Q: The target is large ribosomal subunit protein uL13 from the Parcubacteria group: MIKIDANNLILGRVATEIATYLLGKHRASYVPYKITGEIVEVNNSEKIVVTGKKMLQKNYYHHTGYPGHLKTIKMKELSKADLLRQAVWNMLPKNKLRVERFKLLKLV

The starting nanobody, numbered sequentially along its chain, is: QVQLQESGGGLVQAGGSLRLSCTYSGQISDIGALGWFRQAPGKERETVATISRLTGVTQYADAVKGRFTISRDNAKDTVYLEMNSLKPEDTAVYYCASSKNPPGMSEYDNWGQGTQVTVSS

A: All structures and changes in binding here are computed predictions, and none has been checked by measurement.

Q: What do P102Y and P103I do together in the binder's CDR3?

A: P102 rests against target T16 and E17, while P103 only grazes E17, T20, Y21 and H26. The pair is predicted to weaken binding greatly. The model cannot place this candidate reliably, so contacts offer no explanation, and neither mutation can be singled out.

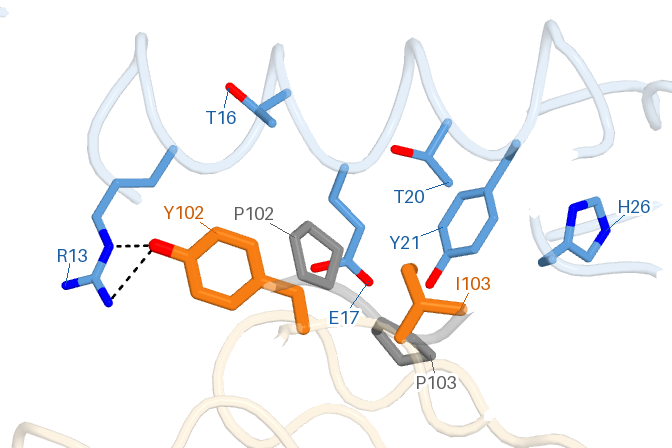
P102Y and P103I near target T16, E17, T20 and Y21, with old side chains gray, new ones orange and target residues blue. Throughout, dashed lines are the polar contacts of just the one model drawn; the text goes by what most predictions agree on, which may be fewer bonds.

Q: What about Q59N with G104W?

A: Q59 in CDR2 lies against target H26, and G104 in CDR3 brushes K25 and H26. By the model, this candidate is far less likely to bind, and its position is uncertain. The shorter asparagine might miss H26, or tryptophan might crowd a spot suited to glycine.

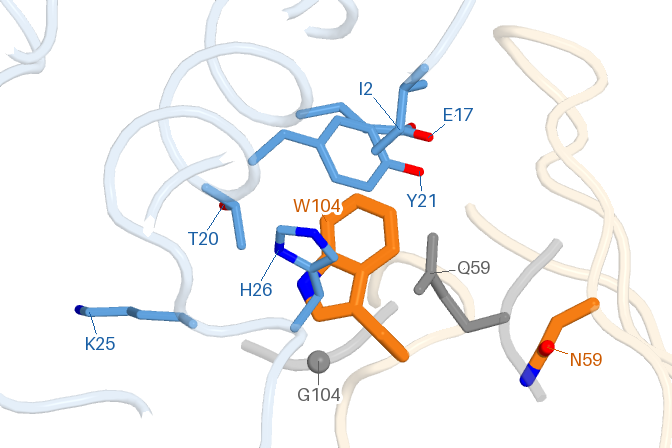
Q59N and G104W with target Y21, K25 and H26.

Q: And M105S, in CDR3?

A: M105 makes no lasting contact with the target in the starting design. Predicted affinity is about the same, so methionine stays. Serine makes no lasting contact either, which probably explains the indifference.

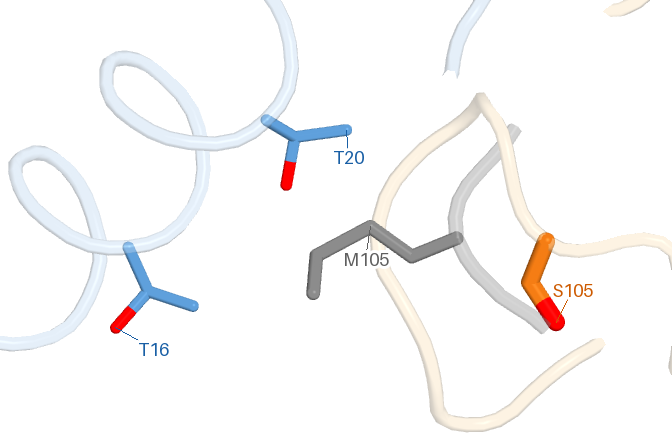
M105S with target T16 and T20.

Q: How does T55L fare?

A: T55 in CDR2 sits against target I4 and E17 and hydrogen-bonds to E17. The mutation is predicted to be severely damaging, leaving no dependable binding geometry. Leucine has no hydroxyl to offer the glutamate, and its extra nonpolar bulk probably sits poorly beside that charge.

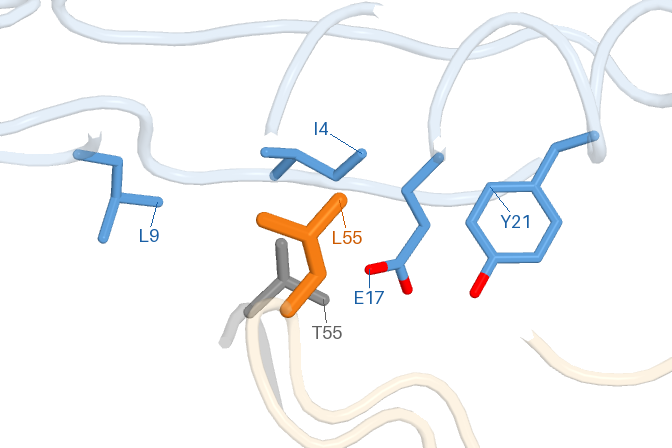
T55L among target I4, L9, E17 and Y21.

Q: What happens next door with L54Q?

A: L54 lies against target L9, R13 and V14. This candidate is predicted to bind better and becomes the working design. Q54 still touches R13 and adds hydrogen bonds to the R13 backbone and to E17. Its amide can both donate and accept hydrogen bonds, which seems to outweigh the lost nonpolar contact with L9 and V14.

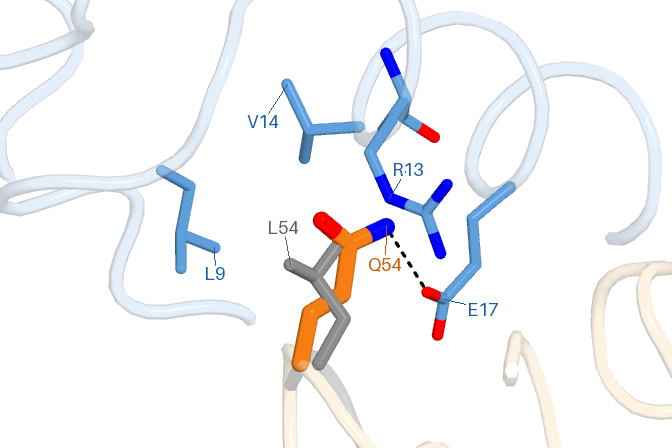
L54Q with target L9, R13, V14 and E17.

Q: With Q54 in place, what does M105Y do?

A: In this design, M105 does reach the target, along the loop residues H26, R27 and A28. Tyrosine is predicted to strengthen binding and joins the working design. Y105 lies against R27 and A28. Its rigid ring may settle there more readily than flexible methionine, though the contacts alone do not explain the gain.

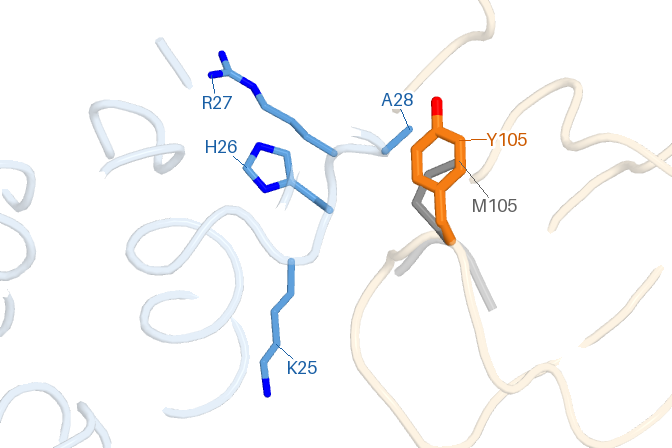
M105Y beside target K25, H26, R27 and A28.

Q: What about S52L combined with T55V?

A: Both CDR2 residues hydrogen-bond to target E17, and T55 also touches I4. Predicted affinity is much lower, and no trustworthy complex emerges. Neither new side chain can hydrogen-bond, so the likely cost is depriving the glutamate of polar partners.

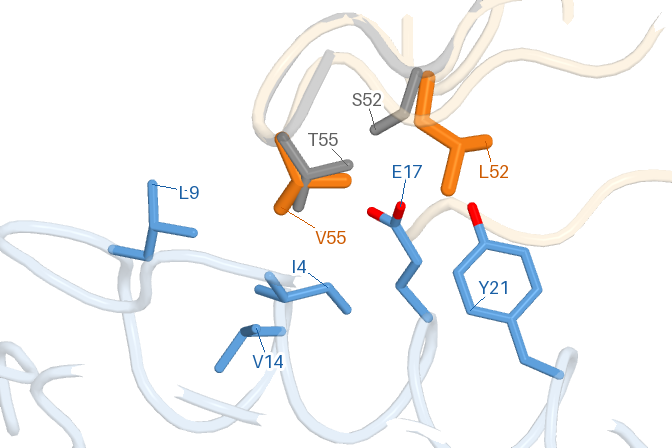
S52L and T55V, laid onto the earlier design's pose, with target I4, V14, E17 and Y21.

Q: How does V57W turn out?

A: V57 in CDR2 nestles against target I2 and Y21. The candidate is predicted to bind far worse. Yet W57 keeps both partners and reaches H26, and binder Q59 gains a hydrogen bond to the H26 backbone. The contacts do not account for the loss, although fitting such a large ring may impose strain.

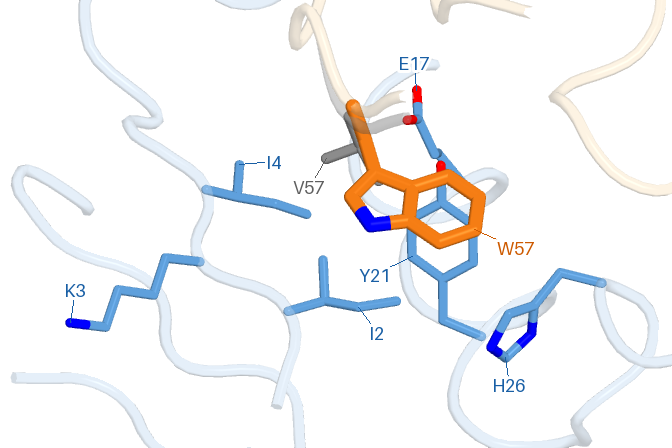
V57W with target I2, I4, Y21 and H26.

Q: What does S52K do?

A: It replaces the serine hydroxyl that bonds to target E17. The model finds binding much less likely and cannot settle on a placement. Lysine could in principle pair with glutamate, but it is probably too long for a site that serine already spans.

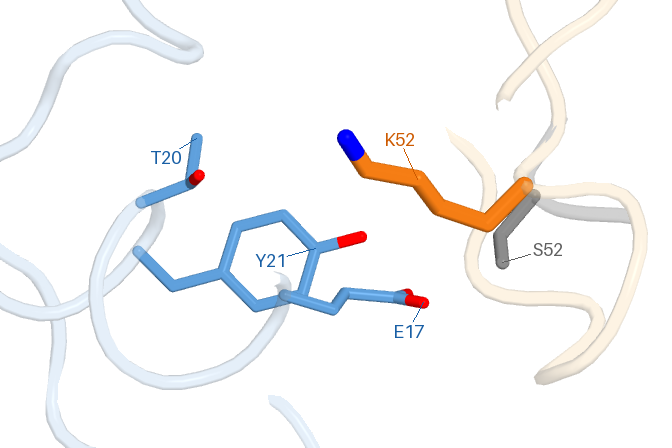
S52K near target E17, T20 and Y21.

Q: And S52K together with T55V?

A: This changes both of the hydroxyl-bearing residues at target E17, including the one touching I4. The combination is predicted to be very damaging, again without a reliable structure. Valine mimics threonine's shape but evidently does not rescue S52K, and its own effect remains unknown.

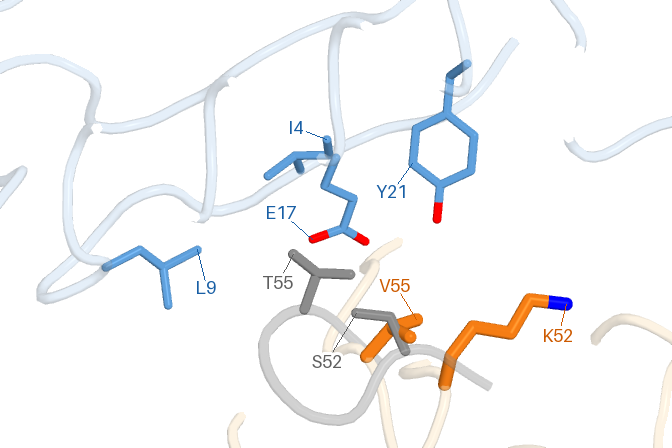
S52K and T55V with target I4, L9, E17 and Y21.

Q: What comes of I31G with P102F?

A: The backbone of I31 in CDR1 hydrogen-bonds to target R13, and P102 now contacts T16, E17 and T20. Predicted affinity is higher, so both mutations enter the working design. F102 lies against E17, T20 and Y21, while G31 only skims R13. Binder D30 gains a salt bridge to R13, and Q54 picks up target L9 and V14. The ring may cover the helix better while glycine lets CDR1 adjust, but this candidate cannot separate their contributions.

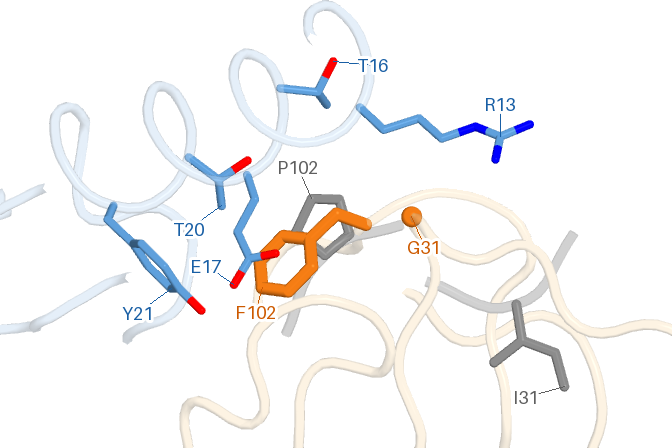
I31G and P102F with target R13, T16, E17, T20 and Y21.

Q: How about Q54F and G104S?

A: Q54 touches target L9, R13 and V14 and hydrogen-bonds to E17 and the R13 backbone, while G104 grazes K25. The pair is predicted to weaken binding sharply. F54 contacts L9, I10, R13 and V14 but forms neither hydrogen bond. S104 brushes T20, K25 and H26, and binder Y105 loses H26. The missing hydrogen bonds are a plausible cause, though serine may contribute.

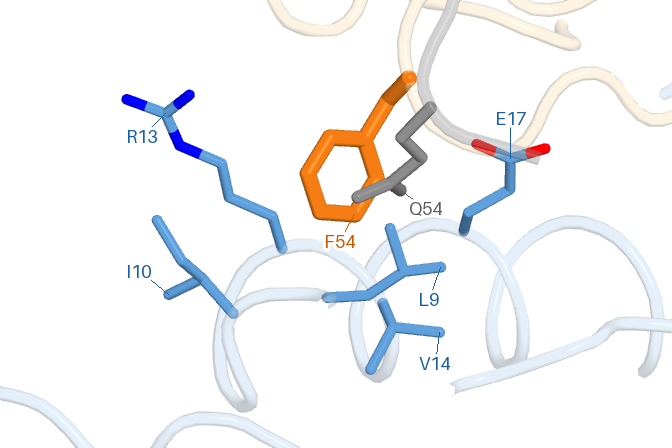
Q54F among target L9, I10, R13, V14 and E17.

Q: What if G31I restores the isoleucine, alongside G104Q?

A: Both glycines make only faint contact, G31 with target R13 and G104 with K25. This candidate is predicted to bind worse. I31 still only grazes R13, while Q104 rests on K25. Binder F102 gains target R13 and T16, and P103 gains Y21. However, the D30 salt bridge disappears and Q54 loses L9 and V14, suggesting a shift that gives up more useful contacts than it creates.

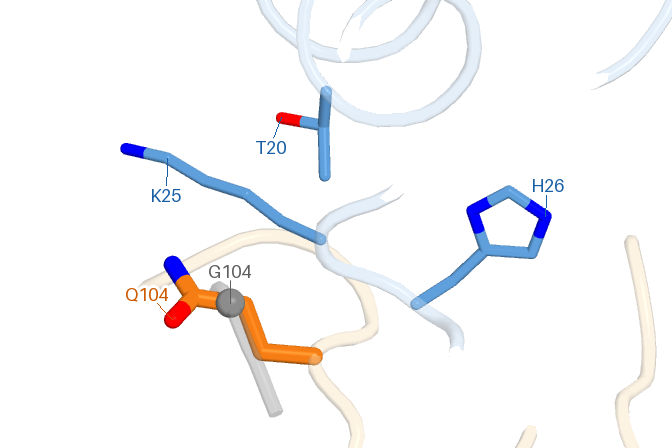
G104Q near target T20, K25 and H26.

Q: What is the effect of D30E?

A: D30 in CDR1 forms the salt bridge with target R13. The mutation is predicted to be tolerated, with no clear gain, so aspartate stays. E30 hardly reaches R13, which suggests that this particular bridge is dispensable, at least while the negative charge remains.

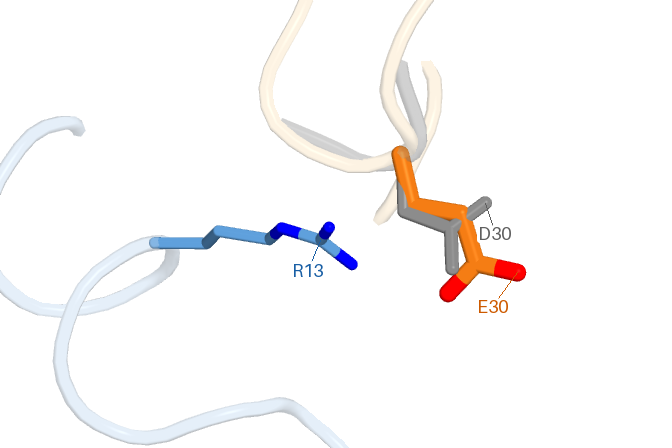
D30E with target R13.

Q: And F102L?

A: F102 covers target E17, T20 and Y21. With leucine, predicted affinity is far lower. L102 keeps E17 and T20 but misses Y21. Binder D30 adds contact with R13, but Q54 loses L9 and V14, and Y105 loses a backbone hydrogen bond to target K25. The phenyl ring's reach to Y21 may help seat the whole interface.

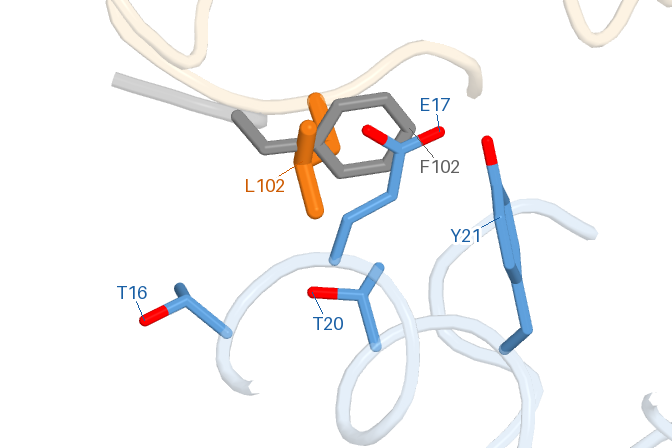
F102L beside target T16, E17, T20 and Y21.

Q: What does G104N do on its own?

A: G104 has just a glancing contact with target K25. By the model, the candidate is less likely to bind. N104 presses against K25, while binder Q54 loses target L9. A side chain here may nudge the binder out of position or restrict a backbone shape that glycine allows.

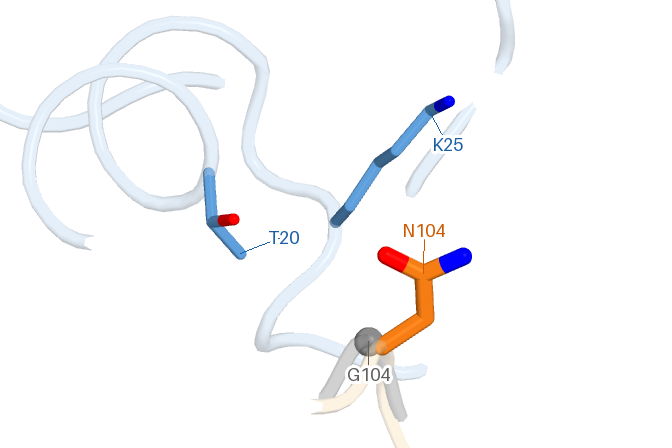
G104N with target T20 and K25.

Q: How does S29T compare?

A: S29 in CDR1 lightly touches target R13. Predicted binding is essentially unchanged, and serine is kept. T29 makes the same marginal contact, so its added methyl group probably has little to act on.

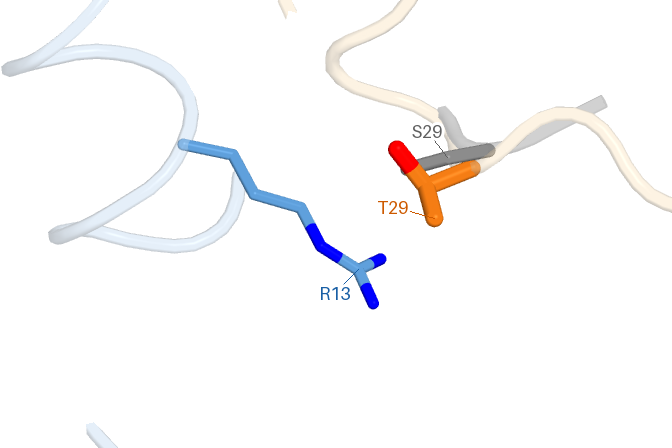
S29T near target R13.

Q: What about Y105R?

A: Y105 now lies along target H26, R27 and A28, and its backbone hydrogen-bonds to that of K25. The candidate is predicted to bind about equally well, so tyrosine remains. R105 loses R27 but retains H26, A28 and the backbone bond. Its long side chain can apparently stand in for much of the ring's surface.

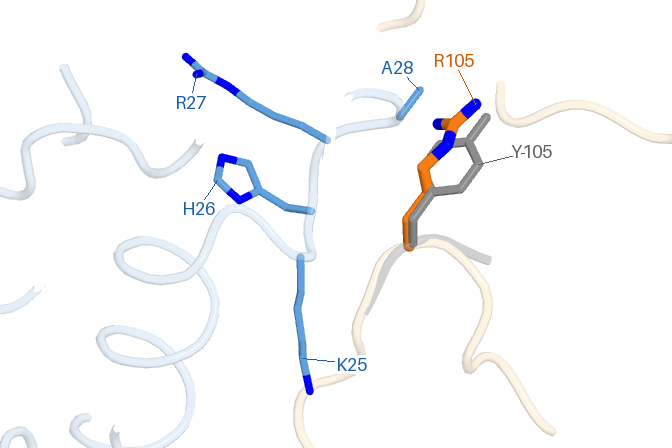
Y105R beside target K25, H26, R27 and A28.

Q: Which design comes out best overall?

A: The working design carrying I31G, L54Q, P102F and M105Y is predicted to bind far better than the start, with a confidently modelled interface. Its sequence is: QVQLQESGGGLVQAGGSLRLSCTYSGQISDGGALGWFRQAPGKERETVATISRQTGVTQYADAVKGRFTISRDNAKDTVYLEMNSLKPEDTAVYYCASSKNFPGYSEYDNWGQGTQVTVSS

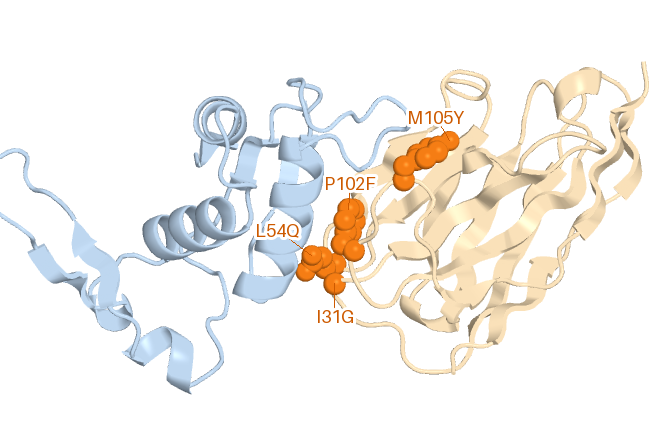
The final complex, with the target pale blue, the binder pale orange and the side chains that differ from the start as orange spheres.

Q: What does this target want from a binder?

A: The predictions favor neutral hydrogen-bonding side chains around target E17: small hydroxyls at binder S52 and T55, and an amide at Q54 that also reaches the R13 backbone. Beside these, they favor compact V57 against target I2 and Y21, and aromatic F102 across E17, T20 and Y21. That preference may not extend to tyrosine at 102, which appears only with P103I and is predicted to fare badly there.

At the target's K25 to A28 loop, the favored design keeps binder Q59 against H26, glycine at 104 and a large residue at 105, where tyrosine and arginine serve about equally. Binder positions 29 and 30, near target R13, accept conservative changes.

The predictions argue against lysine at 52, leucine at 55 or 102, tryptophan at 57 and asparagine at 104. More broadly, every candidate that replaces a polar partner of E17 with a nonpolar residue, or adds a side chain at 104, is predicted to bind worse, even when it makes new contacts.